Interviewer: The target is a NUDIX domain-containing protein from Neptunomonas concharum: MLYKKRRFFVKKRLNSTKSFVVGFLFNPSLTHVVLIEKNKPLWQKGRLNGLGGLVNDGESISNAISREVFEESGVMLPPQLWSQFHKTTNKDDKIVHYFFAVSSLANKAKSNEKEKVSLVSINQLPSNCLHDIKKLIMLAMGRMDCTSI

The starting antibody Fv, numbered sequentially along each chain, is: VH: EVQLQESGPSLVKPSQTLSLTCSVTGDSFSSGIWSWIRKFPGNKLEYMGYILSSGSTYYHPSLKSRISITRDTSKNQHYLQLSSVTTEDTATYYCANYFMEYWGEGTLVTVSA VL: DIVLTQSPATLSVTPGDSVSLSCRASQSIEFNIHWYQQKSHESPRLLIKYAKYRASGIPSRFSGSGSGTDFTLSINSVETEDFGMYFCQQYVDKPFTFGGGTKLEIK

The two are predicted to dock like this:
Amino acid sequence: MLYKKRRFFVKKRLNSTKSFVVGFLFNPSLTHVVLIEKNKPLWQKGRLNGLGGLVNDGESISNAISREVFEESGVMLPPQLWSQFHKTTNKDDKIVHYFFAVSSLANKAKSNEKEKVSLVSINQLPSNCLHDIKKLIMLAMGRMDCTSI
Amino acid sequence: EVQLQESGPSLVKPSQTLSLTCSVTGDSFSSGIWSWIRKFPGNKLEYMGYILSSGSTYYHPSLKSRISITRDTSKNQHYLQLSSVTTEDTATYYCANYFMEYWGEGTLVTVSA
Amino acid sequence: DIVLTQSPATLSVTPGDSVSLSCRASQSIEFNIHWYQQKSHESPRLLIKYAKYRASGIPSRFSGSGSGTDFTLSINSVETEDFGMYFCQQYVDKPFTFGGGTKLEIK
Repeated sequence: MLYKKRRFFVKKRLNSTKSFVVGFLFNPSLTHVVLIEKNKPLWQKGRLNGLGGLVNDGESISNAISREVFEESGVMLPPQLWSQFHKTTNKDDKIVHYFFAVSSLANKAKSNEKEKVSLVSINQLPSNCLHDIKKLIMLAMGRMDCTSI
Repeated sequence: EVQLQESGPSLVKPSQTLSLTCSVTGDSFSSGIWSWIRKFPGNKLEYMGYILSSGSTYYHPSLKSRISITRDTSKNQHYLQLSSVTTEDTATYYCANYFMEYWGEGTLVTVSA
Repeated sequence: DIVLTQSPATLSVTPGDSVSLSCRASQSIEFNIHWYQQKSHESPRLLIKYAKYRASGIPSRFSGSGSGTDFTLSINSVETEDFGMYFCQQYVDKPFTFGGGTKLEIK
């Protein structure tokens, strides 16, 4: 029994952090944002989120967001265009890094895989957005005002 | 750190299928995005297509009826097949990552009777 | 298709000269232009990504500039190893396209 408790502690700590990236790509007029309708994981199925996914081993988070956005939307943006504005950490040591970018290439975004990608009006967000998407969009736009001044 | 090497026949007869293998060494093959590019005589480059980590593909519209890009993650290889070749398909063929930061050495394929 | 037009087709220079190579896009590609060098019997080598960022290991004599439709690759003080072909390339719209190239040759 004592060995199992010690092994469980070590294995639990070794089952460690997964990092995810989520990016919000805005058009230059800041009226629209690119969102994706998720098929996975199950709790996101049918919900709109920013573009993103799992950070690969040995990959920087900036390279990860650039790669995921290309994979999902066909839009290629440099890692340097993506600005981190938020991060969440949950009890399971999952980290989500949130980025924004502004580019006219938002108008070129379209489904590049099975998940539907669309350019969505910020003032008319669909009811199927994840519950925190409006809050994250507003946070990103607030951070743009600071960097643009 | 990623290295790519093309292999396959250097001579193919008209109407046959050109088949090339790209062997990838280094990290992250299963999560990589892999491309095929060719260079014609006269220095014209053509981006032929890619395969995503998901297995989804993109093909140049002029090749779409004749091209197939596939992968085998257990072998760290991806493959180009181009059917119904003509002498106009004579080119040096390269594999690369999708951003073309890493290129193979290239292989000249001649289509000749 | 987005057409990339490179000029001049050939540029003859003496080592030590500074040169500029032009790439013009048929429509705005913002900053999504990438420059490659190809020497005889070698694979293409990425020089500049996203108009202005040097790839890893590229000497500082290479620089890129421009946005929208007009882009420039600059080589400050050309060295003998710099002679060869230079291509621009875009990833904005499919099919992804290359320019026709500029040959940099010794005068």

Designer: Every structure here is computed, and each mutation's effect is inferred from those predictions rather than measured.

Interviewer: The first mutant combines heavy-chain p.Ser54Asp and p.Tyr98Asp. Ser54 hydrogen-bonds to target Glu113, and Tyr98 rests against target Phe70 and Met76. What happens?

Designer: The pair is predicted to be severely damaging, leaving no reliable binding pose. Asp54 may repel the glutamate, while Asp98 puts charge against a hydrophobic surface. Either could be responsible.

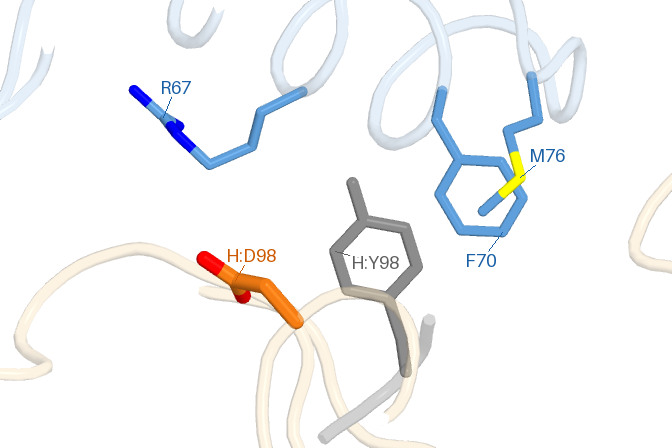
Heavy-chain p.Tyr98Asp near target Arg67, Phe70 and Met76, with the old side chain gray, the new one orange and target residues blue. Here and below, any dashes link polar atoms that lie close in one sampled model; the description keeps to bonds found in a majority of the models.

Interviewer: What about heavy-chain p.Leu52Tyr with light-chain p.Phe96Val? Leu52 lies against target Glu71 and Glu113, and Phe96 against target Phe70.

Designer: The predicted effect is strongly negative, and the antibody cannot be placed confidently. Tyrosine may crowd the glutamates, and valine may be too short to reach Phe70.

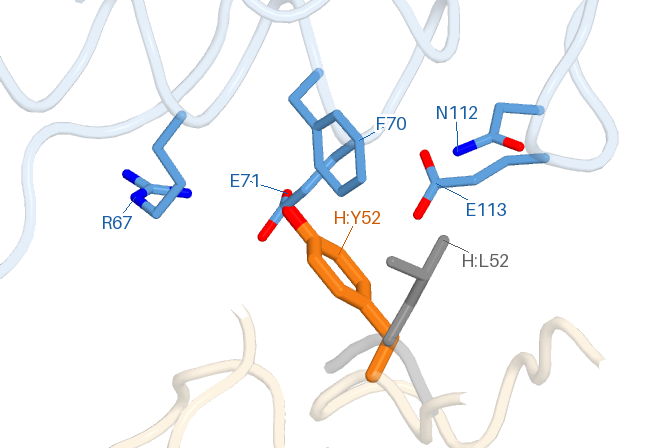
Heavy-chain p.Leu52Tyr, overlaid on the earlier pose, near target Phe70, Glu71 and Glu113.

Interviewer: And heavy-chain p.Leu52Tyr with light-chain p.Tyr50Ser? That Tyr50 covers target Met76, Leu77 and Pro78.

Designer: This is computed to be highly unfavorable, again without a dependable pose. Serine probably leaves that nonpolar stretch uncovered, though Tyr52 could also be the cause.

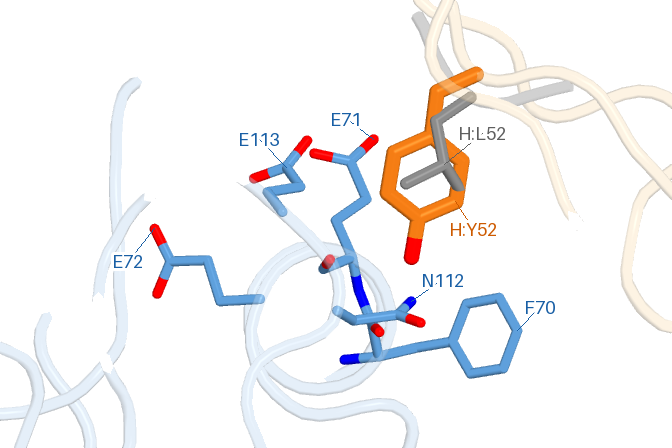
Heavy-chain p.Leu52Tyr, superimposed on the earlier pose, beside target Glu71, Glu72 and Glu113.

Interviewer: Take light-chain p.Asn32Trp and p.Tyr53Ile. Asn32 hydrogen-bonds to the backbone of target Met76, and Tyr53 leans on target Gln80.

Designer: The mutant is far inferior by the score, and its placement is uncertain. Tryptophan may be too bulky to preserve that backbone bond, while isoleucine gives up a flat packing face.

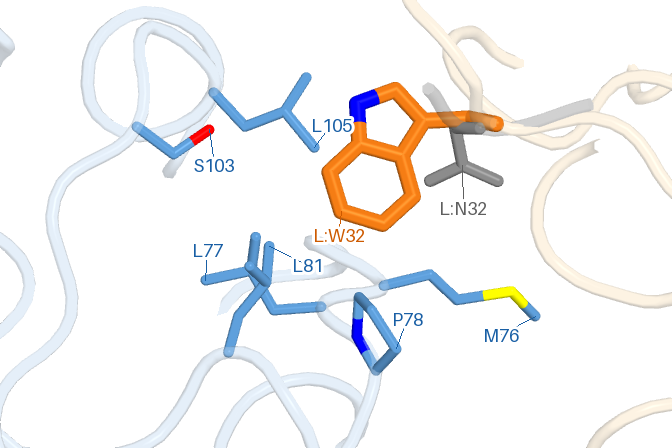
Light-chain p.Asn32Trp near target Met76, Leu77, Pro78 and Leu81.

Interviewer: How about heavy-chain p.Leu52Lys and p.Ser53Arg? Leu52 meets target Glu71 and Glu113, while Ser53 only grazes Glu71.

Designer: They are predicted to be very damaging, and no credible pose emerges. Positive charge seems a natural match for glutamates, but these long side chains may not fit here, or leucine's packing may be missed.

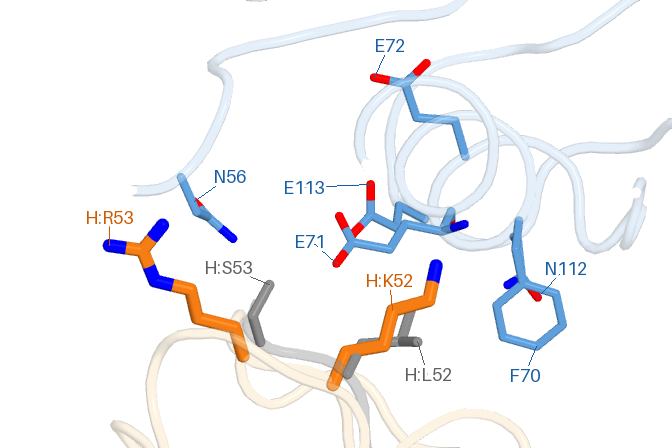
Heavy-chain p.Leu52Lys and p.Ser53Arg, overlaid on the earlier pose, near target Glu71, Glu72 and Glu113.

Interviewer: Consider light-chain p.Phe31Tyr and p.Asp93Glu. Phe31 sits against target Pro78 and Leu81, and Asp93 forms a salt bridge with target Lys108.

Designer: They are predicted to be tolerated, with no real gain, so the starting design remains the current lead. Glu93 keeps the bridge, but Tyr31 has no consistent contact. The pose shifts: light-chain Asn32 loses its bond to target Met76, while heavy-chain Tyr98 gains one to target Ser66. Gains and losses may roughly cancel.

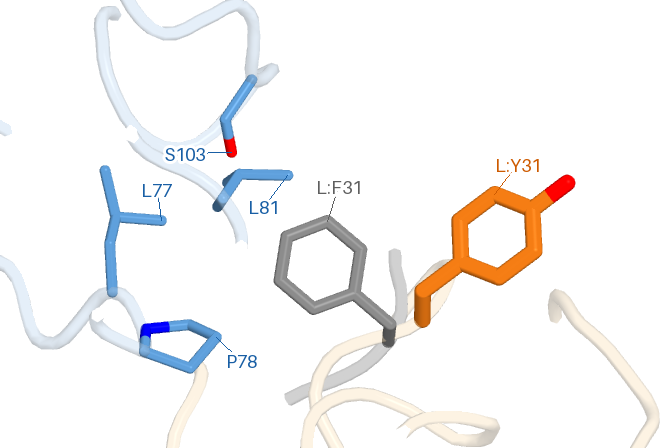
Light-chain p.Phe31Tyr near target Leu77, Pro78 and Leu81.

Interviewer: What of heavy-chain p.Tyr98Phe with light-chain p.Asn32Arg? Tyr98 contacts target Phe70 and Met76, and Asn32 bonds to that methionine's backbone.

Designer: The predicted effect is sharply negative, with no trustworthy pose. Phenylalanine removes only a hydroxyl, so I suspect the long, charged arginine replacing a compact hydrogen-bonding residue, although this pair cannot separate them.

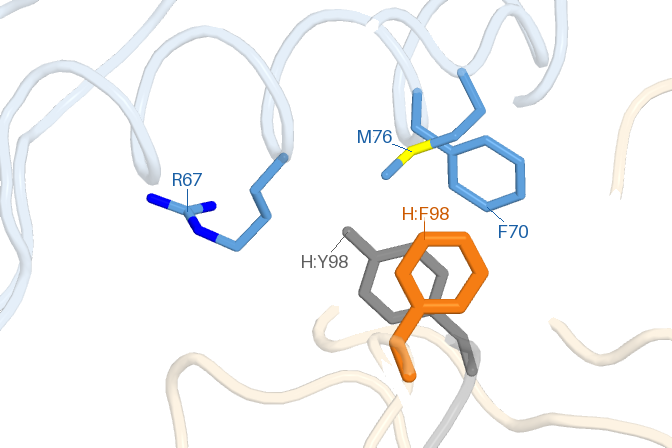
Heavy-chain p.Tyr98Phe beside target Arg67, Phe70 and Met76.

Interviewer: How does heavy-chain p.Ser54Arg fare alone, replacing the serine that bonds to target Glu113?

Designer: It is predicted to be advantageous and becomes the current lead. Arg54 forms salt bridges with target Glu68, Glu71, Glu72 and Glu113, and the backbone of heavy-chain Ser53 gains a hydrogen bond to Glu71. Arginine's reach and positive charge apparently suit this acidic cluster, which also fits the suspected repulsion of aspartate here.

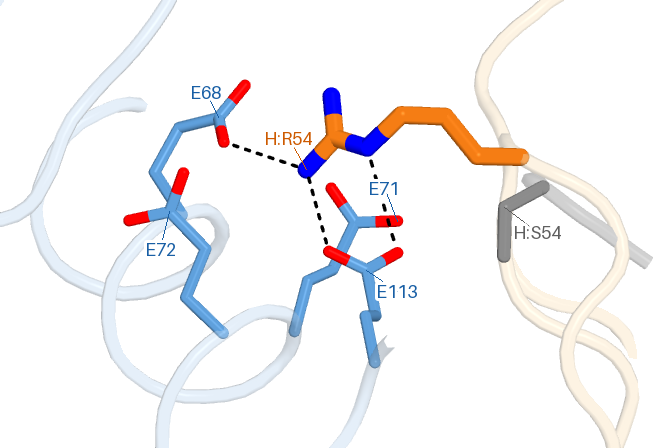
Heavy-chain p.Ser54Arg among target Glu68, Glu71, Glu72 and Glu113.

Interviewer: With Arg54 in place, what does light-chain p.Tyr50Ser do alone, removing the ring over target Met76, Leu77 and Pro78?

Designer: It is computed to be unfavorable. Ser50 contacts target Leu81 instead, and the pose shifts. Some contacts form elsewhere, but heavy-chain Arg54 loses its bridges to target Glu68 and Glu71. The ring probably helps hold the whole antibody in position.

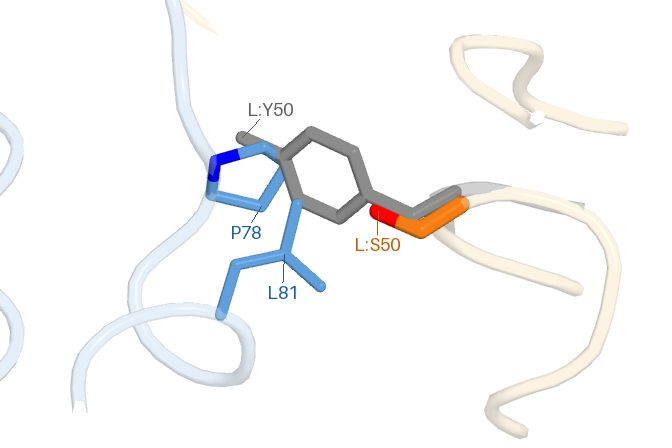
Light-chain p.Tyr50Ser near target Pro78 and Leu81, with the earlier binder overlaid on the new pose.

Interviewer: Then heavy-chain p.Ser56Lys and p.Tyr98Leu? Ser56 brushes target Asn112 and Glu113, and Tyr98 now touches target Arg67, Phe70 and Met76.

Designer: The mutant is inferior to the current lead by the score. Lys56 bonds to the Asn112 backbone and lies against Glu113, while Leu98 keeps Phe70 and Met76 but loses Arg67. An aromatic ring may fill that space better, though the lysine could carry its own cost.

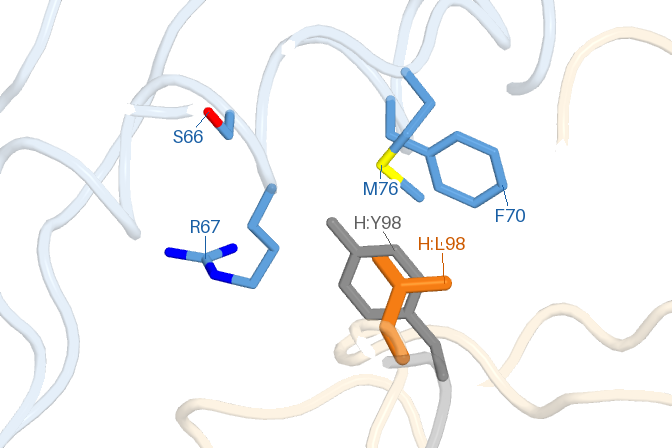
Heavy-chain p.Tyr98Leu near target Ser66, Arg67, Phe70 and Met76.

Interviewer: What about light-chain p.Asp93Thr and p.Phe96Leu, changing the partners of target Lys108 and Phe70, respectively?

Designer: They are computed to be strongly unfavorable. Thr93 hardly reaches Lys108, and Leu96 leaves Phe70 and only skims target Met76. Light-chain Asn32 and Tyr50 also lose their hold on Met76. Giving up a salt bridge and an aromatic contact together probably outweighs the contacts gained elsewhere.

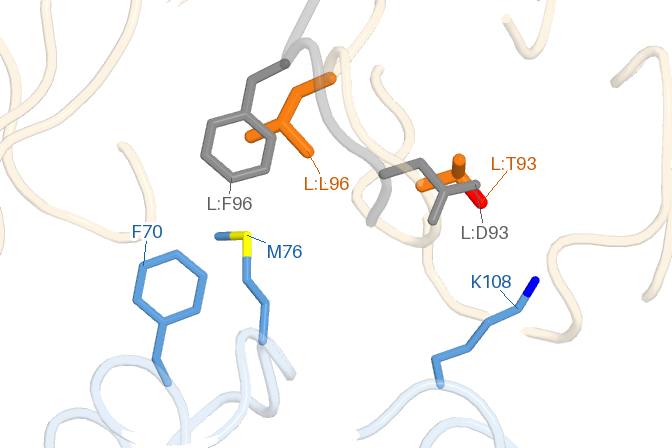
Light-chain p.Asp93Thr and p.Phe96Leu with target Phe70, Met76 and Lys108.

Interviewer: Suppose heavy-chain p.Tyr98Phe accompanies light-chain p.Val92Ile. Tyr98 meets target Arg67, Phe70 and Met76, and Val92 meets target Leu105 and Lys108.

Designer: The predicted effect is positive, and both mutations join Arg54 in the current lead. Phe98 retains Phe70 and Met76 without Arg67, and Ile92 keeps valine's partners. Light-chain Phe31 gains target Leu105, while light-chain Glu30 loses its bond to target Ser103. Snugger hydrophobic packing is plausible, but neither mutation can take sole credit. The result also strengthens the earlier suspicion of light-chain Arg32.

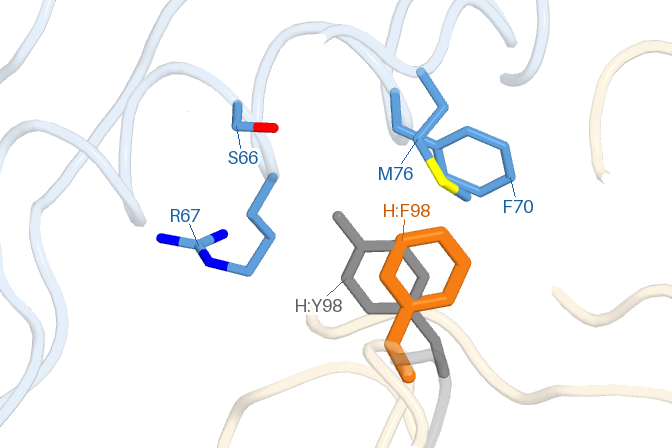
Heavy-chain p.Tyr98Phe with target Ser66, Arg67, Phe70 and Met76.

Interviewer: And heavy-chain p.Leu52Tyr with light-chain p.Glu30Asp? Leu52 still adjoins target Glu71 and Glu113; Glu30 bonds to target Ser104 and touches Leu105.

Designer: This is predicted to be severely damaging, with no convincing pose. Aspartate may fall short of Ser104. However, Tyr52 gives this outcome with every partner mutation, suggesting that it fits poorly, though it never appears alone.

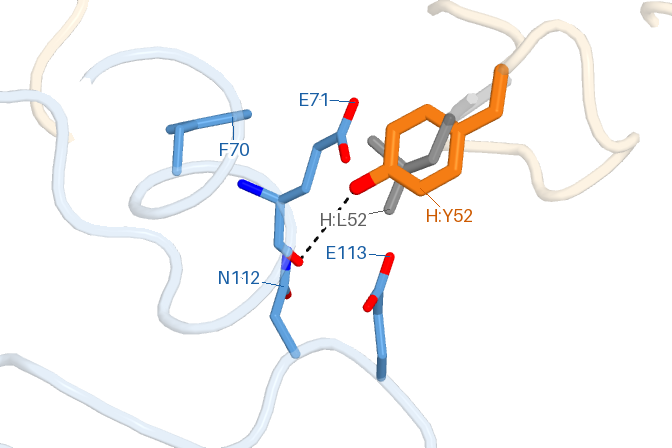
Heavy-chain p.Leu52Tyr near target Phe70, Glu71, Asn112 and Glu113.

Interviewer: What does heavy-chain p.Gly32Asn do? The glycine makes only glancing contact with target Asn56 and Arg67.

Designer: The predicted effect is neutral, so the current lead keeps glycine. Asn32 finds no lasting partner, and neighboring heavy-chain Ile33 loses contact with target Arg67. This position seems to contribute little.

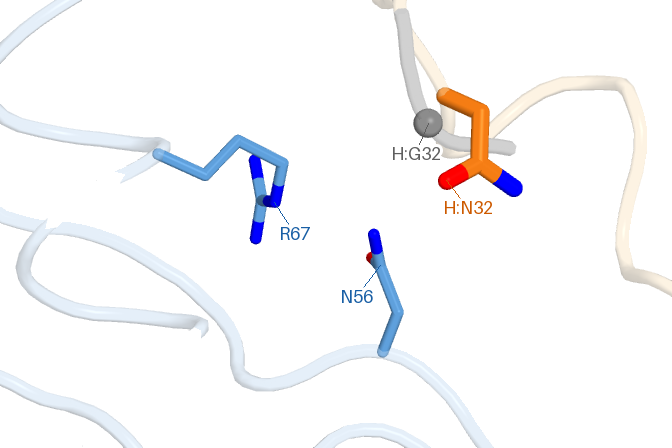
Heavy-chain p.Gly32Asn near target Asn56 and Arg67.

Interviewer: How about heavy-chain p.Ile33Pro with light-chain p.Tyr91Ser? Ile33 touches target Arg67, Phe70 and Glu71, and Tyr91 touches target Met76.

Designer: The mutant is superior by the score and becomes the current lead. Pro33 keeps Arg67 and Glu71 but releases Phe70, while Ser91 still contacts Met76. The contacts do not explain the gain. Proline might stiffen its loop, or serine might relieve crowding.

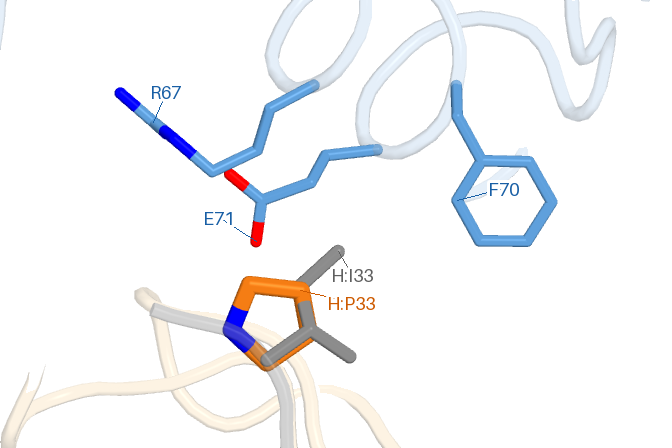
Heavy-chain p.Ile33Pro beside target Arg67, Phe70 and Glu71.

Interviewer: Which design is best overall?

Designer: That one, carrying heavy-chain p.Ile33Pro, p.Ser54Arg and p.Tyr98Phe with light-chain p.Tyr91Ser and p.Val92Ile. It is far superior to the start by the score, and its interface is confidently predicted.

Its sequence is: VH: EVQLQESGPSLVKPSQTLSLTCSVTGDSFSSGPWSWIRKFPGNKLEYMGYILSRGSTYYHPSLKSRISITRDTSKNQHYLQLSSVTTEDTATYYCANFFMEYWGEGTLVTVSA VL: DIVLTQSPATLSVTPGDSVSLSCRASQSIEFNIHWYQQKSHESPRLLIKYAKYRASGIPSRFSGSGSGTDFTLSINSVETEDFGMYFCQQSIDKPFTFGGGTKLEIK

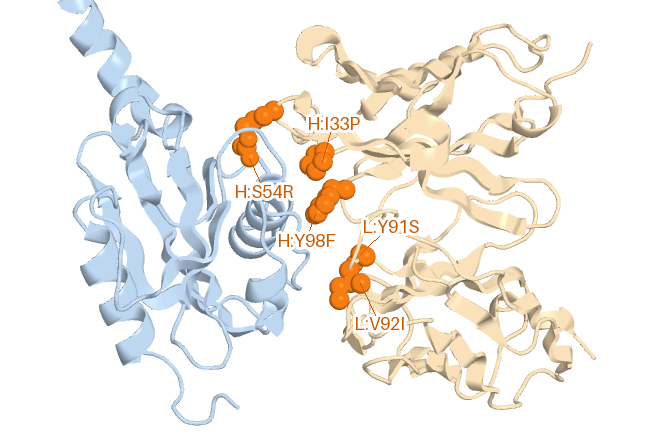
The whole final complex, with the target pale blue, the binder pale orange and side chains that differ from the start as orange spheres.

Interviewer: What does this target want from a binder?

Designer: The predictions favor arginine at heavy-chain 54, facing target Glu68, Glu71, Glu72 and Glu113, and a light-chain Tyr50 ring across target Met76, Leu77 and Pro78. Single mutations support both.

The remaining preferences rest on paired mutations. Target Phe70 and Met76 seem to suit aromatic partners, with phenylalanine at heavy-chain 98 and light-chain 96. Around target Leu105, the predictions favor hydrophobic light-chain Phe31 and Ile92, plus an acid at light-chain 93 for target Lys108. They also favor keeping heavy-chain Leu52 and the backbone bond from light-chain Asn32, while compact residues suit heavy-chain 33 and light-chain 91 together.

They argue against aspartate at heavy-chain 54 or 98, tyrosine or lysine at heavy-chain 52, bulky residues at light-chain 32, and shrinking the rings at light-chain 50 or 96.